# Fitting a nanobody to a TipAS domain

A site that mixes oily side chains with charged ones poses two chemical problems at once. A binder must cover the nonpolar surface, and it must find partners for any polar groups it pulls away from water. The target here, a TipAS antibiotic-recognition domain-containing protein from Verrucomicrobiae, presents such a mixture on a largely helical surface.

Target sequence: MALFTNYDEWRSSITGVCRLELTRSYCEERRKALADESDPATGDFVRAYGPAYRDTVVSWFRQAGEEAVK

The binder is a nanobody of 116 residues with three binding loops, CDR1, CDR2 and CDR3.

Starting sequence: QVQLVESGGGLVRTGGSLRLSCAASGSIFIILTAKWYRQAPGLQREWIATIIDGGPIDYASSVEGRFTGSRENEETVYLYLNNLEPEDTAVYYCEVSDWFLRESYWGQGTQVTVSS

Here is the predicted structure of the unmutated complex.
């Protein structure tokens, strides 16, 4: 999979392809999990894409959560 | 509905080769991690390979050097089985996961039988 290069590309892929709602609770939960070095799925993510991209996606989840309608 | 379909199994002689595939039927987002397992009758399921999208491929020591994983595209991964031996006889399963959906999916398995 090619890495997303910006927030809008990432967000539209998540909502369009995955048909996910980026609710506040979902975004917060995934942000915390992605920041958790002890989470095995996060470990796989970091091995696949590197820690810098992980931090970028953490910031994208934070932004999406702040934009979410309750 | 999302379903995984393993295929490519069959009967081969010792020293033979097979290519297993794991393909999504229906729409799933993107396979982040595909894992291959096998289970011989009466034994516990054994992990044999992990294929991480864009990342490394890890192998169990029992198959390293003989089995090769690869990713065809966003919906399909392969496991190439080379230099097969009778102890490789098992039902081979793949488990795929999508980190964003917090979901993993399993296939029905494909039988590999290696004769001496």
């Amino acid at each position: 999979m090619a890495l997303f290069t910006n927030y809008d590309e990432w967000r539209s892929s998540i909502t369009g392809v995955c048909r996910l709602e980026l609710t506040r609770s979902y975004c917060e939960e995934r942000r915390k999990a992605l920041a958790d070095e002890s989470d095995p799925a996060t470990g796989d993510f970091v091995r696949a894409y590197g820690p810098a991209y992980r931090d970028t996606v953490v910031s994208w989840f934070r932004q999406a959560g702040e934009e979410a309608v309750k | 509905q999302v379903q995984l379909v393993e295929s490519g199994g069959g009967l081969v002689r010792t020293g033979g080769s097979l290519r297993l595939s794991c393909a999504a039927s229906g729409s799933i987002f993107i396979i982040l991690t595909a894992k291959w397992y096998r289970q011989a009758p009466g034994l516990q399921r054994e992990w044999i390979a992990t294929i991480i999208d864009g990342g490394p491929i890890d192998y169990a020591s029992s198959v390293e050097g003989r089995f090769t994983g690869s990713r065809e595209n966003e919906e399909t991964v392969y496991l190439y089985l080379n230099n097969l031996e009778p102890e490789d006889t098992a039902v081979y399963y793949c488990e795929v996961s999508d980190w964003f959906l917090r979901e993993s999916y399993w296939g029905q398995g494909t039988q590999v039988t290696v004769s001496s």

All structures here are computed rather than measured, as is every verdict on whether a swap strengthens, weakens or preserves binding. Numbering runs sequentially along each chain, without an antibody scheme. Each mutant of the binder is made from, and compared with, the best design so far, called the working design.

## 1. Positions 100 and 101

CDR3 receives valine in place of Phe100 and arginine in place of Leu101. The starting design cannot be placed reliably on the target, so the old contacts are unknown. Are these swaps predicted to make the binder stickier?

Prediction: No, about equally sticky. The mutant's placement is also uncertain, leaving no contacts to interpret. Neither swap is kept.

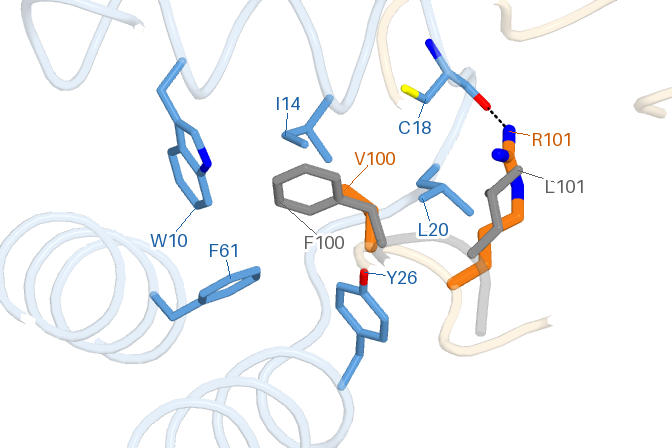
Valine in place of Phe100 and arginine in place of Leu101, with old side chains gray, new ones orange, and target residues including Trp10, Ile14 and Leu20 blue. The close-ups each come from a single predicted structure, whose polar contacts are dashed; the discussion ignores those that don't recur across predictions.

## 2. Position 100

This mutant has glycine in place of Phe100, whose partners are still unknown. Is the computed effect on affinity positive, negative, or null?

Prediction: Negative. No dependable structure shows why, though glycine removes the whole side chain and may loosen the loop. Phe100 stays.

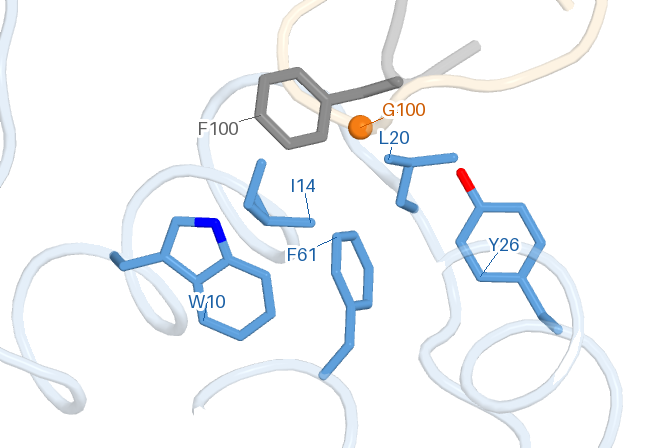
Glycine in place of Phe100, with target Trp10, Ile14, Leu20, Tyr26 and Phe61.

## 3. Positions 32, 54 and 102

Each loop changes: methionine in place of Leu32 in CDR1, asparagine in place of Gly54 in CDR2, and glycine in place of Arg102 in CDR3. None of the old contacts can be assigned. Are these swaps expected to increase affinity?

Prediction: Yes, an increase is expected. The binder now has a defined position. Its Met32 lies against target Asp44, Phe45 and Tyr49, its Asn54 hydrogen-bonds to the backbone of target Met1, and its Gly102 grazes target Arg30. Flexible methionine may fit the aromatic rings well, and removing arginine may ease charge repulsion, but the effects cannot be separated. This becomes the working design.

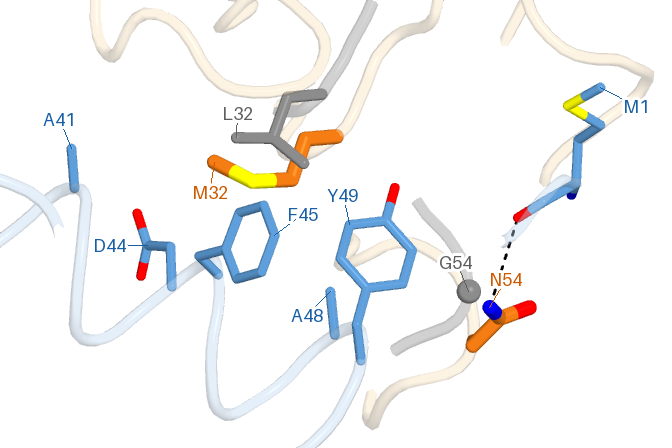
Methionine in place of Leu32 and asparagine in place of Gly54, with target Met1, Asp44, Phe45 and Tyr49.

## 4. Position 58

CDR2 takes phenylalanine in place of Asp58, which forms a salt bridge with target Arg47. In the model, does this help or hurt?

Prediction: It hurts. The binder no longer has a reliable placement. A neutral ring cannot replace the charge pair, which probably helps hold the binder in position. Asp58 stays.

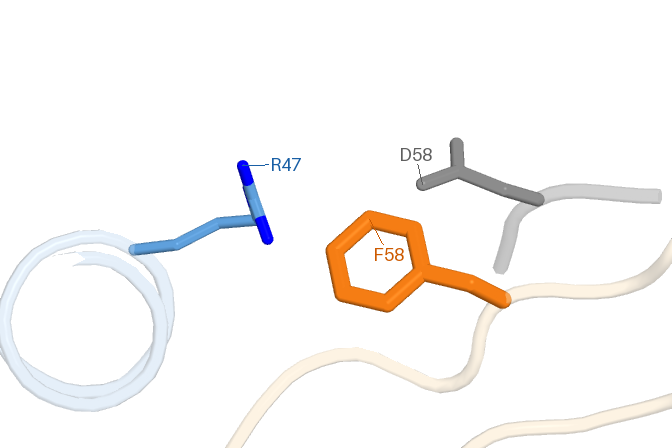
Phenylalanine in place of Asp58, with target Arg47.

## 5. Position 33

In CDR1, Thr33 lightly touches target Asp44. Is histidine in place of Thr33 predicted to make the binder stickier?

Prediction: No, less sticky. The complex becomes too uncertain to interpret, so crowding by the larger ring is only a guess. Thr33 stays.

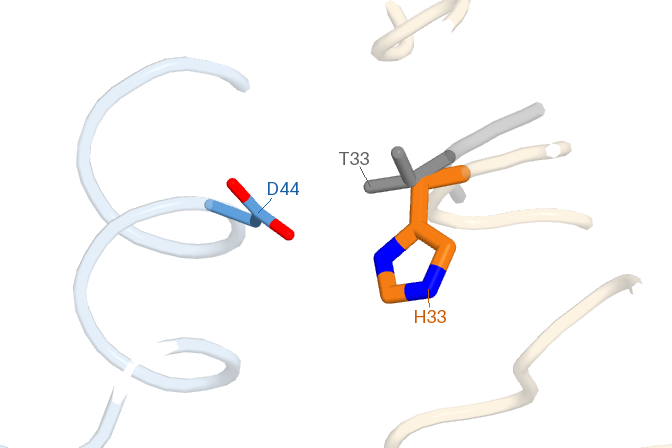
Histidine in place of Thr33, with target Asp44.

## 6. Positions 35, 99 and 101

This mutant has arginine in place of Lys35 in CDR1, with phenylalanine in place of Trp99 and glutamate in place of Leu101 in CDR3. Beforehand, the lysine just reaches target Asp44, the tryptophan skims target Trp10, Phe45 and Tyr49, and the leucine rests on target Leu20. Is the computed effect on affinity positive, negative, or null?

Prediction: Positive. Arg35 forms a salt bridge with target Asp44, and Phe99 nestles among target Phe4, Phe45, Tyr49 and Tyr53. Glu101 still rests on target Leu20, adding a hydrogen bond to target Tyr26 and a backbone hydrogen bond with target Arg30. Binder Ile28, Thr33 and Phe100 also gain contacts, with target Cys18, Asp44 and Arg30 respectively. The smaller ring may seat better and arginine may reach the acid more easily, though neither idea is tested alone. All three swaps carry forward.

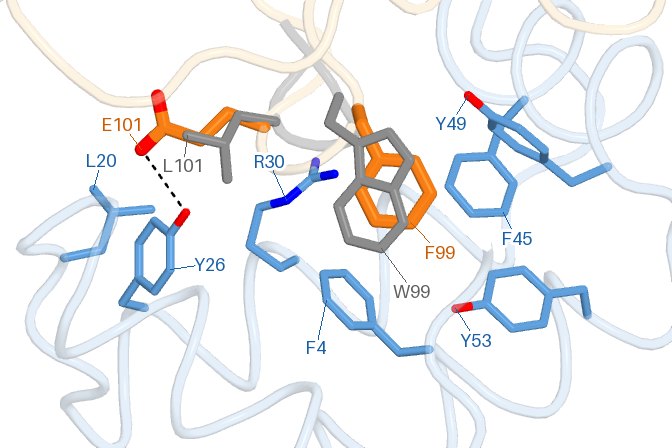
Phenylalanine in place of Trp99 and glutamate in place of Leu101, with target Phe4, Leu20, Tyr26, Arg30, Phe45, Tyr49 and Tyr53.

## 7. Position 28, arginine

In CDR1, Ile28 lies against target Val17 and Cys18. Is arginine in place of Ile28 expected to increase affinity?

Prediction: No; essentially no change is expected. Arginine keeps only the contact with target Val17, perhaps using its hydrocarbon stem, and binder Glu101 loses its hydrogen bond to target Tyr26. Ile28 stays.

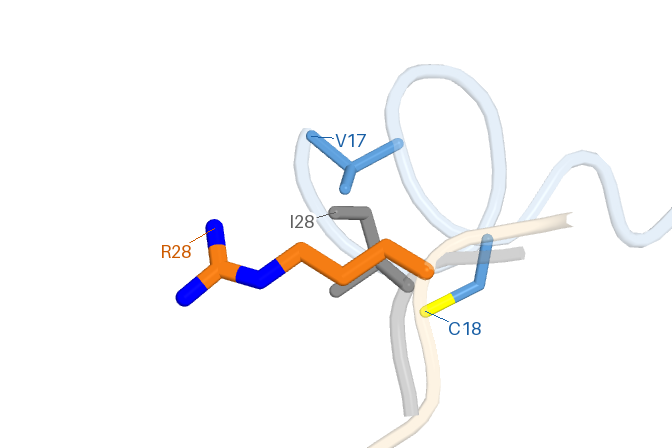
Arginine in place of Ile28, with target Val17 and Cys18.

## 8. Position 28, valine

Valine in place of Ile28 shortens the side chain that meets target Val17 and Cys18. In the model, does this help or hurt?

Prediction: Neither. Again the contact with target Val17 survives, while that with target Cys18 goes, as does the bond from binder Glu101 to target Tyr26. Similar results from such different side chains suggest a tolerant position. The working design is unchanged.

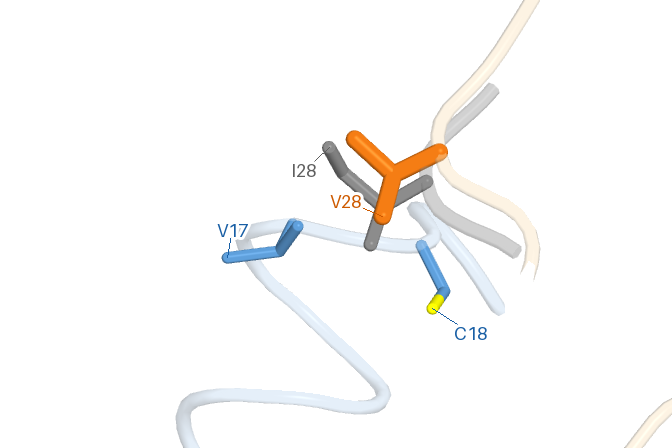
Valine in place of Ile28, with target Val17 and Cys18.

## 9. Position 97

In CDR3, Ser97 has no consistent contact with the target. Is threonine in place of Ser97 predicted to make the binder stickier?

Prediction: Yes, stickier. Threonine only brushes target Ala41, and binder Ile28 loses its contact with target Cys18, so the contacts hardly explain the gain. The branched side chain may steady the loop. Thr97 joins the working design.

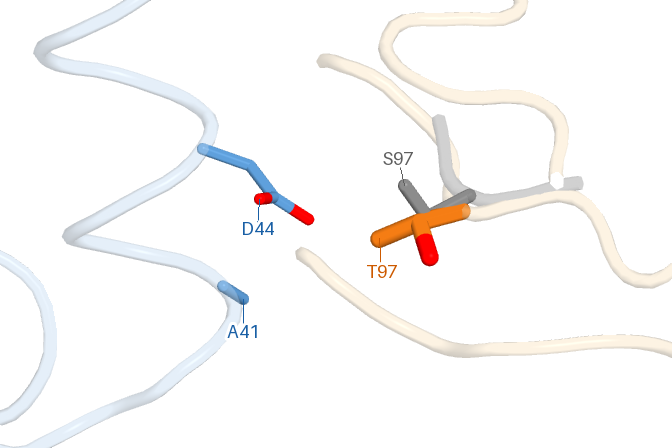
Threonine in place of Ser97, with target Ala41 and Asp44.

## 10. Position 54

CDR2 takes serine in place of Asn54, which hydrogen-bonds to the backbone of target Met1. Is the computed effect on affinity positive, negative, or null?

Prediction: Null. Serine makes only glancing contact with target Met1, Ala48 and Tyr49, suggesting that the lost hydrogen bond is worth little. Asn54 stays.

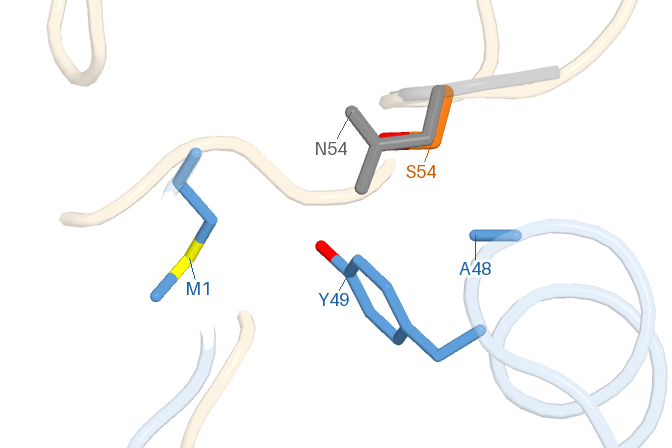
Serine in place of Asn54, with target Met1, Ala48 and Tyr49.

## 11. Position 52

In CDR2, Ile52 leans on target Arg47 and Ala48. Is glutamine in place of Ile52 expected to increase affinity?

Prediction: No; it is expected to stay about level. Glutamine keeps only the contact with target Arg47, and binder Thr33 loses a hydrogen bond to target Asp44. A strictly nonpolar side chain seems unnecessary here, but the swap is not kept.

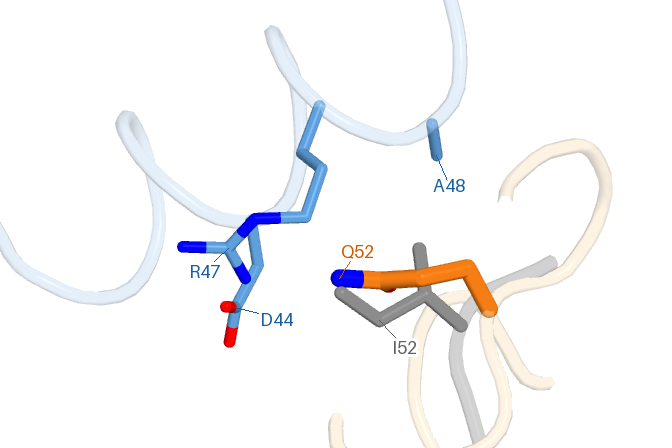
Glutamine in place of Ile52, with target Asp44, Arg47 and Ala48.

## 12. Position 99

In CDR3, Phe99 now sits among target Met1, Phe4, Phe45, Tyr49 and Tyr53. In the model, does glutamate in place of Phe99 help or hurt?

Prediction: It hurts badly. Glutamate contacts target Ala2 and Tyr49, hydrogen-bonding to the latter, but loses the other rings. Binder Asn54 also loses its bond to target Met1, and binder Phe100 its contact with target Ser13. A hydrogen bond probably cannot repay the lost packing and the cost of putting a charge in oily surroundings. Phe99 stays.

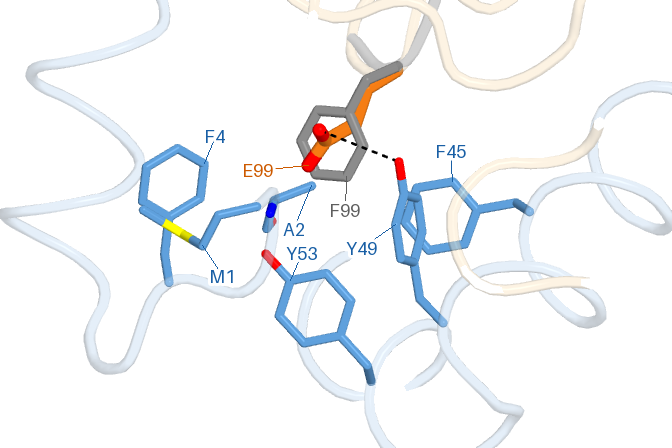
Glutamate in place of Phe99, with target Met1, Ala2, Phe4, Phe45, Tyr49 and Tyr53.

## 13. Positions 33, 99 and 100

The swaps are aspartate in place of Thr33, isoleucine in place of Phe99 and alanine in place of Phe100. Thr33 touches and hydrogen-bonds to target Asp44, and Phe99 occupies the target's aromatic cluster. Phe100 lies against target Phe4, Ser13, Ile14 and Cys18, with a backbone hydrogen bond to target Arg30. Is this mutant predicted to be stickier?

Prediction: No, far less sticky. No trustworthy arrangement of the complex emerges. Removing both rings probably costs packing, and the new aspartate may repel target Asp44, but the blame cannot be divided. All three swaps are dropped.

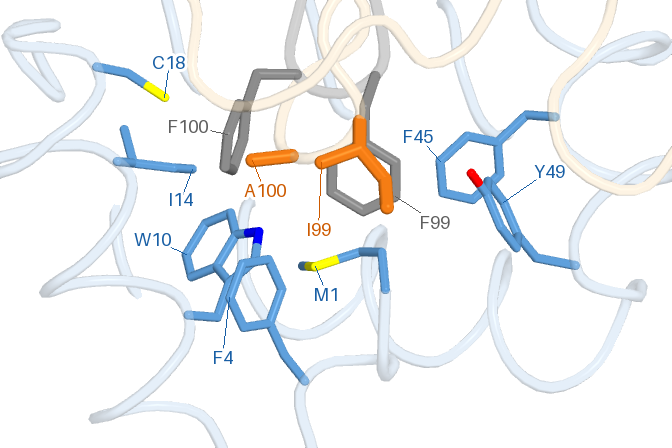
Alanine in place of Phe100 and isoleucine in place of Phe99, with target Phe4, Trp10, Ile14, Phe45 and Tyr49.

## 14. Position 56

CDR2 takes isoleucine in place of Pro56, which has no lasting target contact. Is the computed effect on affinity positive, negative, or null?

Prediction: Null. Isoleucine just reaches target Arg47. Binder Asn54 trades its hydrogen bond to target Met1 for bonds to the backbone of target Arg47 and Ala48, also resting on the latter, while binder Thr33 loses its bond to target Asp44. These shifts may cancel out. Pro56 stays.

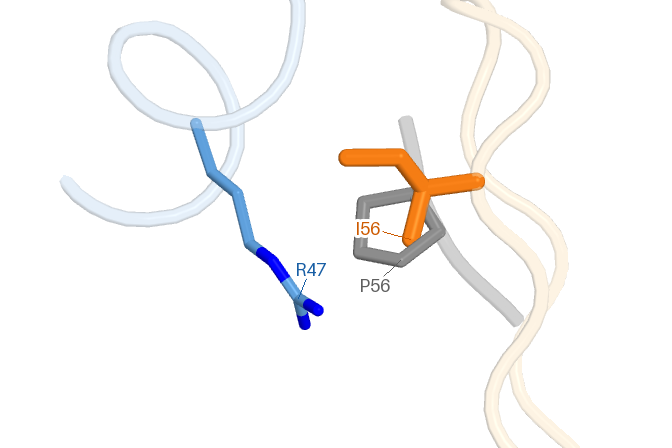
Isoleucine in place of Pro56, with target Arg47.

## 15. Positions 99, 101 and 102

CDR3 returns to three starting residues: tryptophan in place of Phe99, leucine in place of Glu101 and arginine in place of Gly102. Phe99 fills the target's aromatic cluster, Glu101 meets target Leu20 and has a backbone hydrogen bond with target Arg30, and Gly102 grazes target Arg30 and Ala41. Are these swaps expected to increase affinity?

Prediction: No; a large decrease is expected. Trp99 meets target Phe45 and Val57 and makes a backbone hydrogen bond with target Arg30, but loses the rest of the cluster. Leu101 keeps only target Leu20. Arg102 forms a salt bridge with target Glu29 yet presses against the like-charged target Arg30, and binder Pro56 gains contact with target Arg47. Poorer ring fit and repulsion may together outweigh the new contacts. The working design stands.

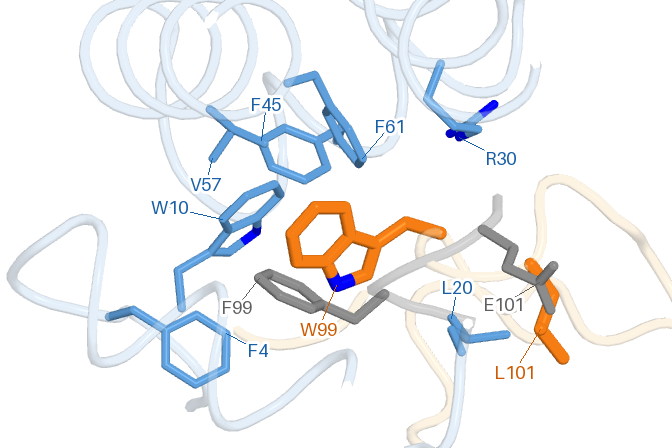
Tryptophan in place of Phe99 and leucine in place of Glu101, with target Leu20, Arg30, Phe45 and Val57.

## 16. Position 29

In CDR1, Phe29 has no regular partner on the target. In the model, does serine in place of Phe29 help or hurt?

Prediction: It helps. Serine settles against target Val17, and binder Met32 gains contact with target Ala41. Shedding a bulky ring may let the loop approach more closely. Ser29 carries forward.

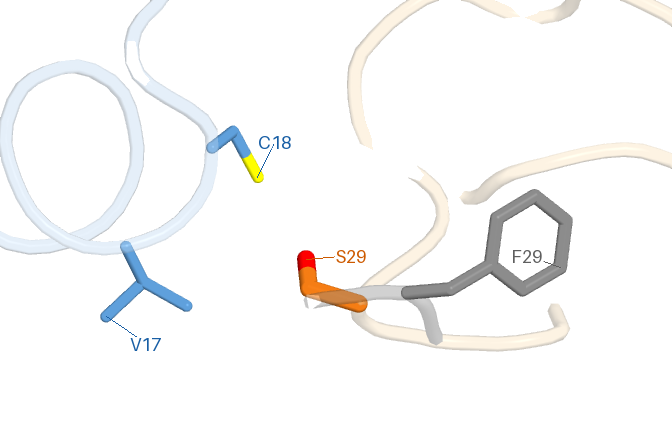
Serine in place of Phe29, with target Val17 and Cys18.

## 17. Positions 32 and 58

This mutant has tryptophan in place of Met32, which contacts target Ala41, Asp44, Phe45 and Tyr49, and asparagine in place of Asp58, the salt-bridge partner of target Arg47. Are these swaps predicted to make the binder stickier?

Prediction: No, much less sticky. The binder's position becomes uncertain. Tryptophan may be too bulky, and asparagine removes the same charge lost in mutant 4, so either or both could be responsible. Neither is kept.

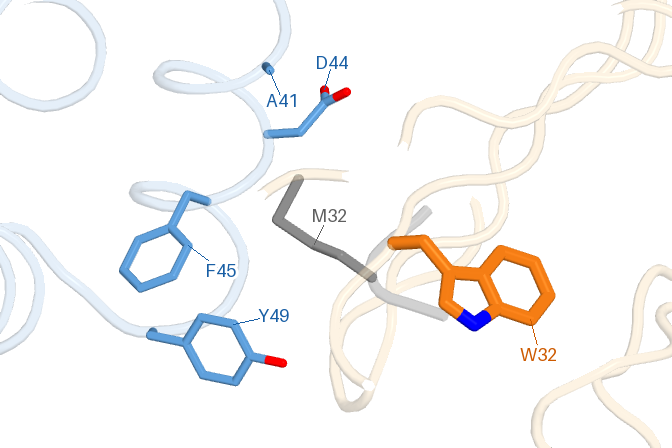
Tryptophan in place of Met32, with target Ala41, Asp44, Phe45 and Tyr49.

## 18. Positions 29 and 98

CDR1 takes alanine in place of Ser29, which rests on target Val17, and CDR3 takes glutamate in place of Asp98, which has no consistent target contact. Is the computed effect on affinity positive, negative, or null?

Prediction: Positive. Ala29 brushes target Val17 and Cys18, Glu98 just reaches target Cys18, and binder Phe100 gains contact with target Trp10. The light touches explain little, so the benefit may come indirectly, through better seating of that phenylalanine. Both swaps are kept, with their separate contributions unknown.

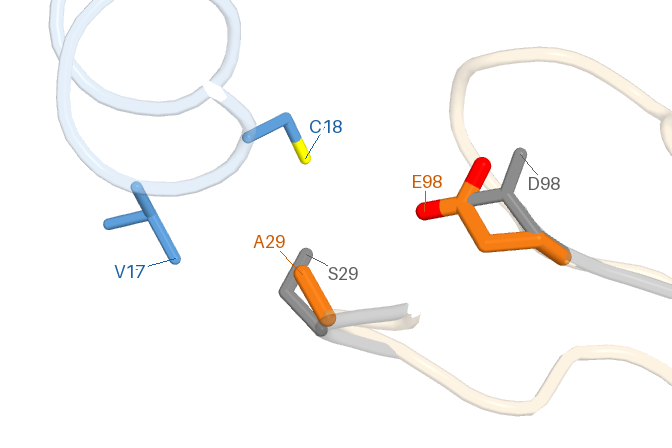
Alanine in place of Ser29 and glutamate in place of Asp98, with target Val17 and Cys18.

## What this target wants

Mutant 18 is the best design overall, predicted to bind far better than the start and with a confidently modelled interface. It carries the new residues Ala29, Met32, Arg35, Asn54, Thr97, Glu98, Phe99, Glu101 and Gly102.

Final sequence: QVQLVESGGGLVRTGGSLRLSCAASGSIAIIMTARWYRQAPGLQREWIATIIDNGPIDYASSVEGRFTGSRENEETVYLYLNNLEPEDTAVYYCEVTEFFEGESYWGQGTQVTVSS

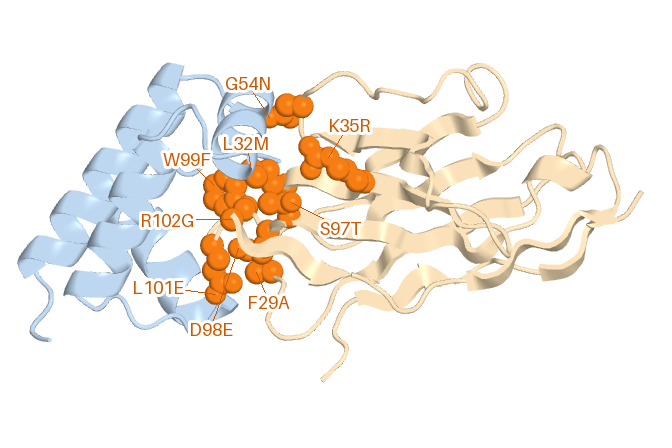
The whole final complex, with the target pale blue, the binder pale orange, and side chains that differ from the start as orange spheres.

The predictions favor a nonpolar core built on neighboring phenylalanines in CDR3. Binder Phe99 sits among target Met1, Phe4, Phe45, Tyr49 and Tyr53, while binder Phe100 covers target Phe4, Trp10, Ser13, Ile14 and Cys18. A flexible methionine at binder position 32 adds packing against target Asp44, Phe45 and Tyr49.

Around that core, they favor matched polar groups. Binder Arg35 and Thr33 engage target Asp44, binder Asp58 pairs with target Arg47, and binder Phe100 and Glu101 make backbone hydrogen bonds with target Arg30. Binder Asp53 hydrogen-bonds to target Met1 and Tyr49, and binder Ile30 and Glu74 touch target Met1, though no mutant tests these three.

Elsewhere on the binder, the predictions favor a small residue at 29 and threonine at 97, and are indifferent to the swaps tried at 28, 52, 54 and 56. They argue against an acid at 99, glycine at 100, histidine at 33 and losing the acid at 58. Less certainly, because the evidence comes from combined swaps, they also discourage tryptophan at 32 or 99 and like charges beside target Arg30 or Asp44.